Target, a TetR family transcriptional regulator from Actinomycetes: MSSSPPPPPATSRPHTGRRRNPAVRDAVLRSAAELLAGPDGMAVSIDAIARMAGVSKHTIYRWWPSKGAVLLEAVVEHAQQEVAIPDTGALVTDLATFLADTFRAVERAGALLRRLIAEALRDTASAQEMREFIVARRGGLRSLLVRGQERGELPAEQELELTMDQIYGLMWYRLLIADSPLTADDAARLARSVAGRPHS

Starting binder, a 117-residue nanobody: QVQLQESGGGLVQAGGSLRLSCAASGSDISNNLVGWYRQAPGKQRELVAVIYGSFTLYADSVKGRFTISRDNAKNTVYLQMDSLRPEDTAVYYCNAVVTYSGGKQYWGQGTQVTVSS

A model of the two together, with the target as the first chain:
């Protein structure tokens, strides 16, 4: 008797380390990332991920509610390894590097991110997952900007939440609405616009 | 593994010119964010100029006097320094930040620039 996919867990992903097998999680995410990097990554199936990771589909669905959730986390895990939060001593350089890495990661995952955002607009659980992902990514950018304030490269009283909204707003606008590229040159120009230099 | 070699420093009279070179080996740096930094005795290292693709940026203290450029065929970034002043005296360092690498960056050994009046 073949089984249908089990319903996803009713609530949040495993958020405690005690019930989560890190080796299984890493195998699933590594398999998903490898398949995404292959030909036609959007055609990746849960069955293919399970087979490559050496686990059952039921095991995957215990941790992730959907294929989209697995793929999003795989993209995030890979990007965390590749997107720098450098400290060269100059905000404009650190920010340019961070944004260039971020834009490249987003460009590589563009089709997937568009689909996941479309799902988030239709579905409350998907919306919550996307919101948590977005909030988690702001920490790195915030740390760069705070260091810039401490060094006098940004005004100490500048509202950083709005600044981050402007930066990410440009990114999402280009990805979702304008369908225009997010280039390394754009990242550098944006970094200049935000933090180019103390003009005195 | 990228290695950066600065050259072109030396002693020069105020108002004079020097051209610094940052030659890279081991990997192509044409897609890296490359910067010149300087450190005077007793001071913190400070950014002088950055080049990344067609984007360039200069510290206010050198704007209009210094020009950063690259020759991708030679895997080399230059800093042309004109109208030099005694306050430009420092050790100049080249830095390359490898994009999409988790923050990997490389520094050269530095080259001394001394501007006398």

The site comprised two helical stretches of the target, Val92 to Arg104 and Ala184 to Gly196, and the loop around Thr88 and Ala90. The nanobody met it with its three complementarity-determining regions (CDRs) and framework residues Tyr37 and Leu47. Numbering is sequential along each chain, without an antibody scheme. All structures and binding effects described here were computed, and none were measured.

The first design carried S101F in CDR3, where the binder's Ser101 formed a backbone-to-backbone hydrogen bond with target Glu82. The substitution was predicted to be damaging, and no reliable pose emerged. A bulky ring may not fit where the loop runs so close to the target.

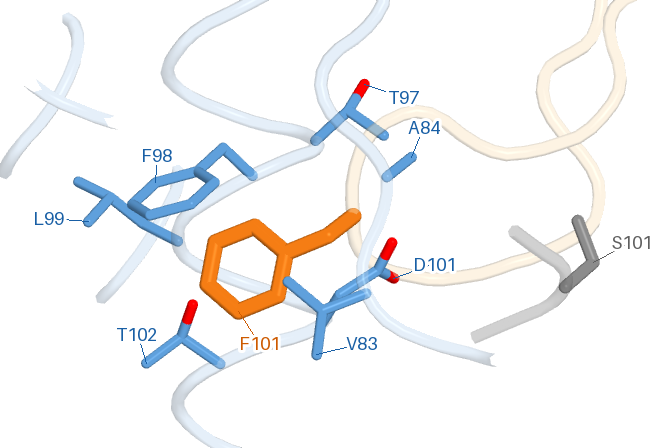
S101F on the earlier pose near target Val83, Ala84 and Asp101, with the old side chain gray, the new one orange and target residues blue. In every panel, a dashed line is a polar contact in that particular model; the text counts only contacts that most of the models share.

Q105N shortened a CDR3 glutamine that only grazed target Thr88. The prediction was that this would be damaging. The complex could not be modelled with confidence, an effect that so light a contact does not readily explain.

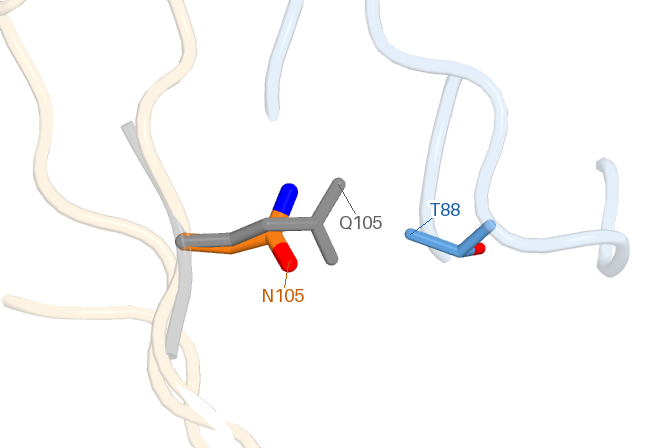
Q105N beside target Thr88.

In CDR2, L57F replaced a leucine lying against target Val92 and Arg192. It was predicted to be advantageous and became the current lead. Phe57 kept those contacts and reached target Gly196, while binder Tyr37 gained packing against target Ala90. The larger ring probably covered helix surface left open by the glycine's lack of a side chain.

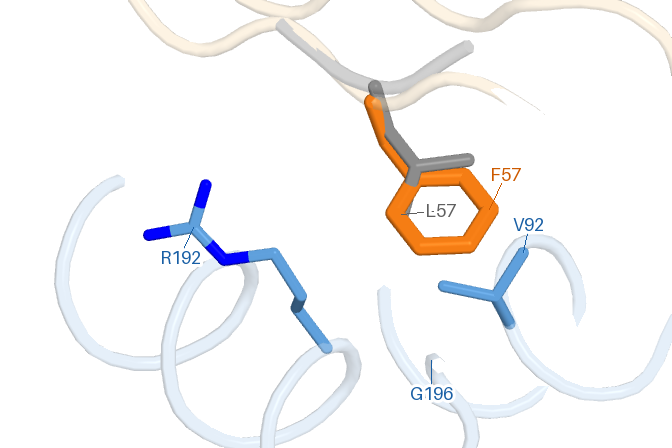
L57F with target Val92, Arg192 and Gly196.

F55Y added a hydroxyl to the CDR2 phenylalanine that rested on target Ala188, Arg189 and Arg192. This was predicted to be severely damaging, leaving no credible pose. The hydroxyl may have been crowded or lacked a hydrogen-bonding partner.

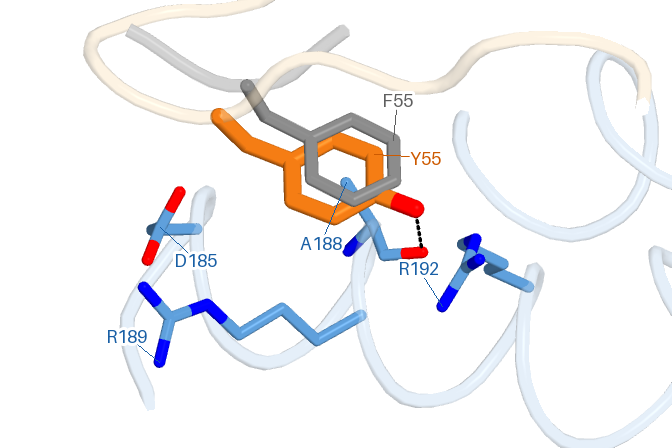
F55Y with target Asp185, Ala188, Arg189 and Arg192.

Y100R replaced a CDR3 tyrosine that packed against target Asp101 and Arg104, with a backbone hydrogen bond to the former. The design was predicted to be damaging to binding, and its placement was uncertain. It probably lost useful ring packing while bringing positive charge near the target's Arg104.

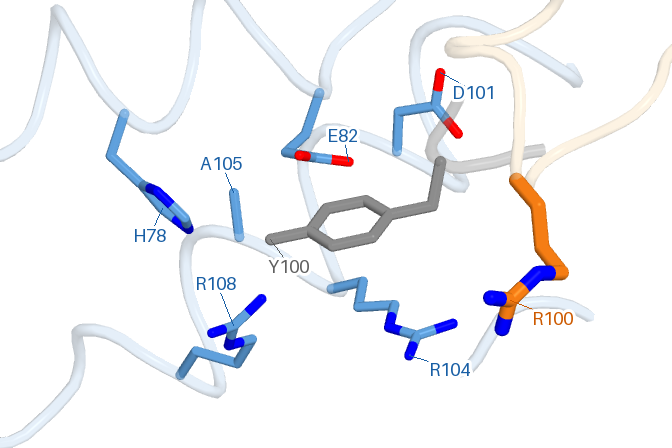
Y100R on the earlier pose near target Asp101, Arg104 and Arg108.

S101D altered the binder serine that, in the current lead, only brushed target Gln81 and Glu82. It was predicted to be highly damaging, with no dependable pose. Repulsion from Glu82 is plausible, although the result with phenylalanine suggests that this position also favors a small residue.

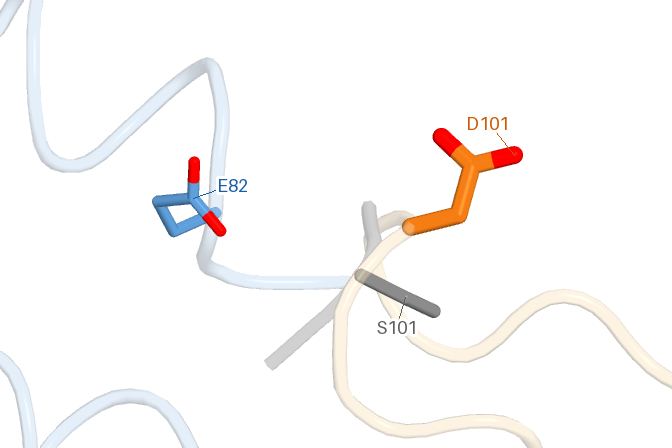
S101D on the earlier pose beside target Glu82.

V97T made polar a CDR3 valine that lay against target Thr97. The substitution was predicted to be tolerated, with no net change, and was not retained. The new threonine had no stable target contact, and the pose shifted, bringing binder Leu33 and Leu47 onto target Thr88. These gains may have offset the losses, which included Leu33's contact with target Ala96.

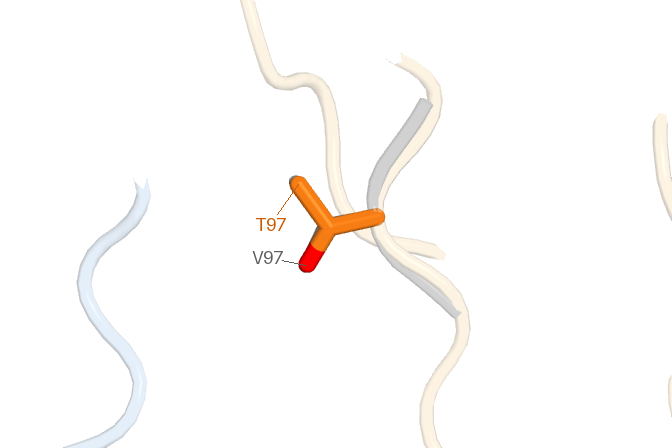
V97T, with the old binder laid onto the new pose and no target residue near enough to draw.

Y100A removed the binder's ring that lay on target Asp101 and Arg104. Modelling predicted this to be severely damaging and found no convincing pose. Alanine can still make a backbone hydrogen bond, so this result, together with Y100R, pointed to the aromatic side chain as important.

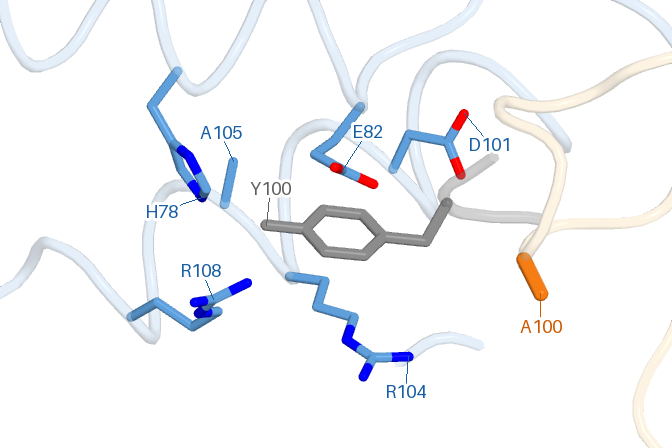
Y100A on the earlier pose near target Asp101, Arg104 and Arg108.

F55D put a carboxylate in place of the binder's ring on target Ala188, Arg189 and Arg192. Despite the nearby arginines, it was predicted to be strongly damaging, and the pose was unresolved. As with tyrosine, a polar group may have been poorly accommodated, here perhaps also repelled by target Asp185.

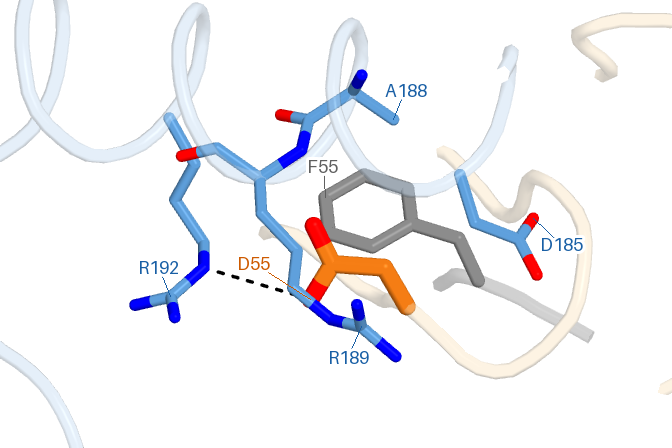
F55D with target Asp185, Ala188, Arg189 and Arg192.

T99I replaced a CDR3 threonine that had only marginal contact with target Ala100 and Asp101 in the current lead. The substitution was predicted to be highly advantageous and was carried forward. Ile99 packed against target Thr97 and Ala100. It kept threonine's branched shape while adding nonpolar bulk, which probably suited this methyl-rich patch.

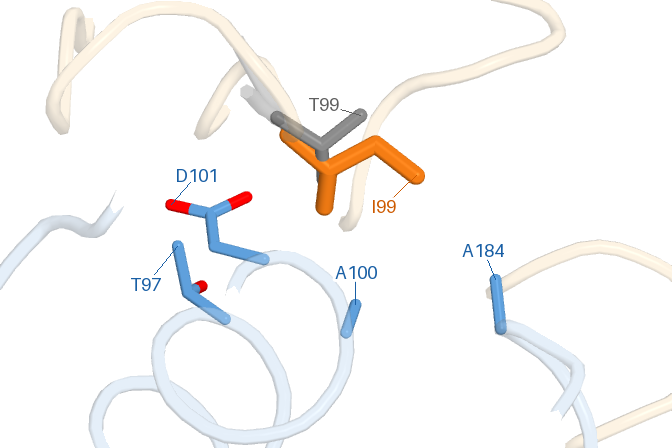
T99I with target Thr97, Ala100, Asp101 and Ala184.

G102L+G103I enlarged adjacent CDR3 glycines, the first lightly touching target Gln81, Glu82 and Ala84, the second only Ala84. The pair was predicted to be very damaging and gave no trustworthy pose. Crowding or lost loop flexibility could be responsible, but the two effects were not separated by residue.

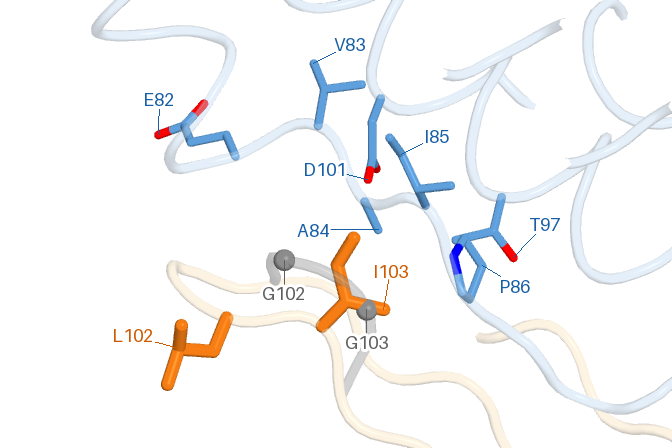
G102L+G103I on the earlier pose near target Glu82, Ala84 and Pro86.

F55G+V98E removed the CDR2 ring from target Ala188, Arg189 and Arg192 and charged a CDR3 position that had no consistent target contact. The combination was predicted to be advantageous and became the current lead. Gly55 only grazed target Arg192, as Glu98 did target Thr97. Binder Tyr52 gained packing on target Ala188 and Phe57 on Ala195, while Tyr37 lost hydrogen bonds to Thr88 and Thr93. CDR2 may have settled closer to the helix, though neither substitution could be credited alone. The ring at position 55 was evidently dispensable in this combination.

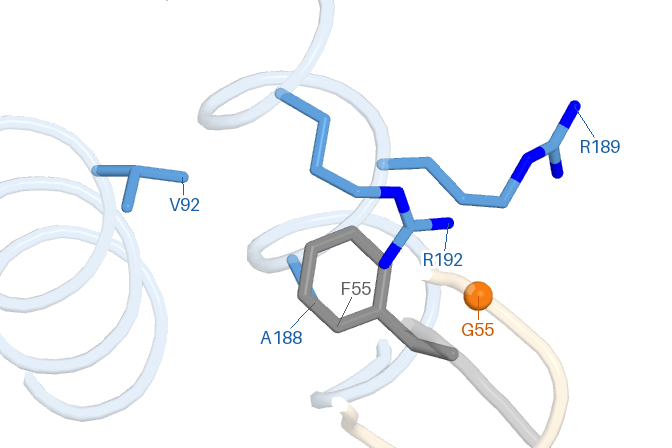
F55G with target Val92, Ala188, Arg189 and Arg192.

I99R replaced the binder isoleucine, now seated against target Thr97, Ala100 and Ala184. The predicted effect was severely damaging, and no pose could be assigned reliably. A long, charged side chain was probably a poor match for this largely nonpolar patch.

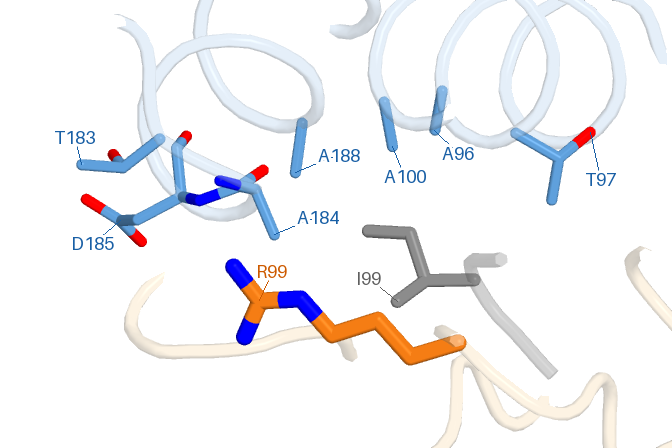
I99R on the earlier pose near target Thr97, Ala100 and Ala184.

G102I changed a binder glycine whose backbone now hydrogen-bonded to target Asp101. It was predicted to be tolerated, leaving the current lead in place. Ile102 packed against target Glu82, Ala84, Pro86 and Asp101, but the backbone bonds from binder positions 101 and 102 to Asp101 were lost, perhaps cancelling the gain. Bulk at 102 was thus acceptable here, casting some suspicion on G103I in the earlier pair.

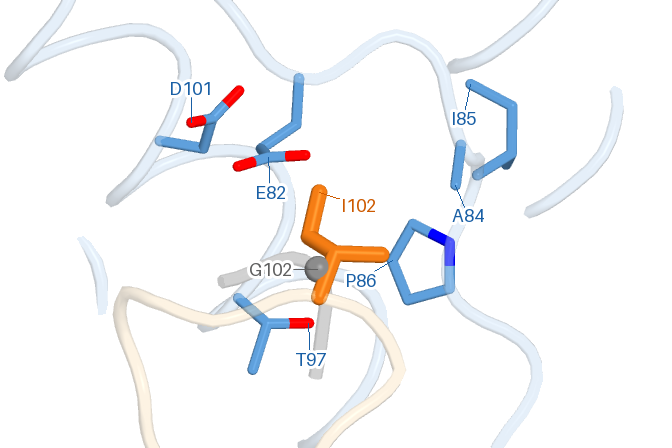
G102I with target Glu82, Ala84, Pro86 and Asp101.

I99T restored the binder's original threonine in place of the isoleucine on target Thr97, Ala100 and Ala184. The reversion was predicted to be strongly damaging, with no secure pose. This supported the inference that nonpolar bulk mattered here, beyond branching alone.

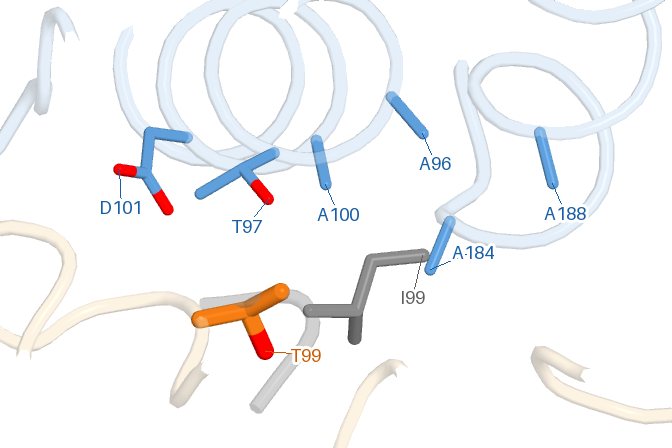
I99T with target Thr97, Ala100 and Ala184.

In CDR1, L33I reshaped a leucine lying on target Thr93 and Ala96. The design was predicted to be tolerated, with essentially unchanged binding, and was not adopted. Ile33 kept only the Ala96 contact, while binder Tyr37 regained its hydrogen bond to target Thr88. Small rearrangements apparently accommodated either isomer.

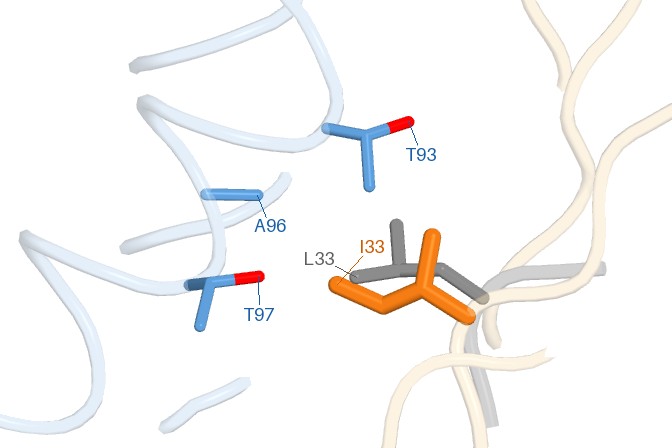
L33I with target Thr93, Ala96 and Thr97.

I99P placed proline at the binder position that packed against target Thr97, Ala100 and Ala184. It was predicted to be highly damaging, and the binder's placement became uncertain. Although nonpolar, proline has less reach than isoleucine and may also have distorted the CDR3 backbone.

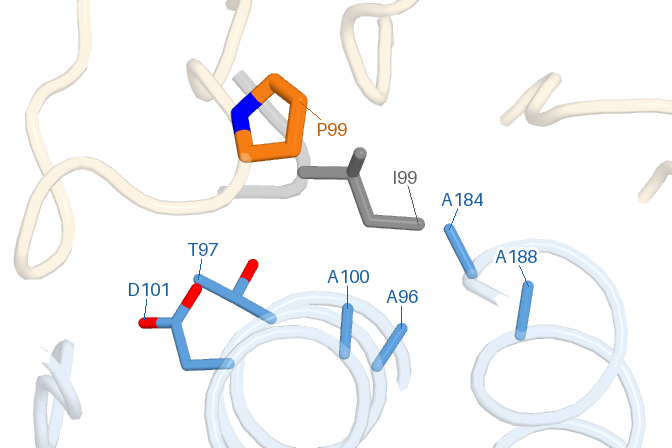
I99P with target Thr97, Ala100 and Ala184.

L33A+G102D trimmed the binder leucine on target Thr93 and Ala96 and added charge to the glycine bonded to target Asp101. Together they were predicted to be severely damaging, yielding no reliable pose. Lost packing, repulsion from target Asp101 and Glu82, or both could account for this.

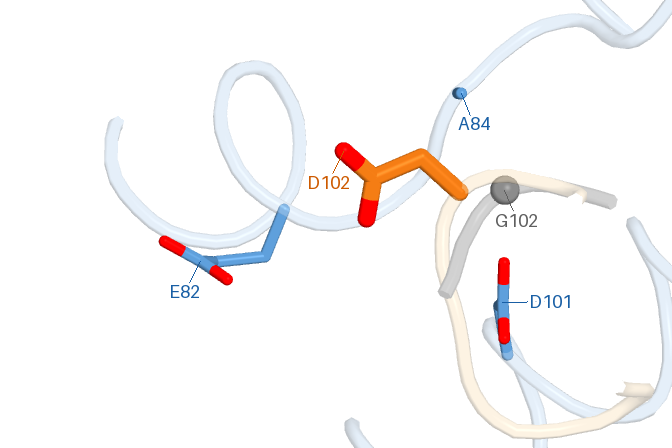
G102D with target Glu82, Ala84 and Asp101.

The best design overall carried F55G+L57F+V98E+T99I. It had a confidently modelled interface and was predicted to bind far better than the starting nanobody.

Final sequence: QVQLQESGGGLVQAGGSLRLSCAASGSDISNNLVGWYRQAPGKQRELVAVIYGSGTFYADSVKGRFTISRDNAKNTVYLQMDSLRPEDTAVYYCNAVEIYSGGKQYWGQGTQVTVSS

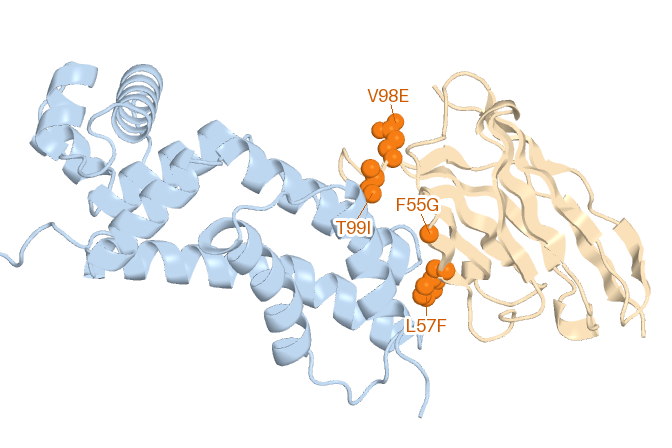
The final complex, with the target pale blue, the binder pale orange and side chains that differ from the start as orange spheres.

Overall, the predictions favored nonpolar packing across the target's two helical stretches. The clearest preferences in the binder were isoleucine at 99 against target Thr97, Ala100 and Ala184; phenylalanine at 57 against Val92, Arg192, Ala195 and Gly196; and tyrosine at 100 against Ala100, Arg104 and Ala184. Leucine or isoleucine served at binder position 33, over target Ala96. Binder Tyr37, Leu47 and Tyr52 added packing but were never varied.

The predictions also favored keeping binder Ser101, whose backbone bonded to target Asp101, and Gln105, against target Thr88, along with glycine at 55 when paired with Glu98. Binder positions 97 and 102 allowed some variation. They argued against tyrosine or aspartate at 55; arginine, threonine or proline at 99; arginine or alanine at 100; bulk or negative charge at 101; asparagine at 105; and enlarging both glycines at 102 and 103 together.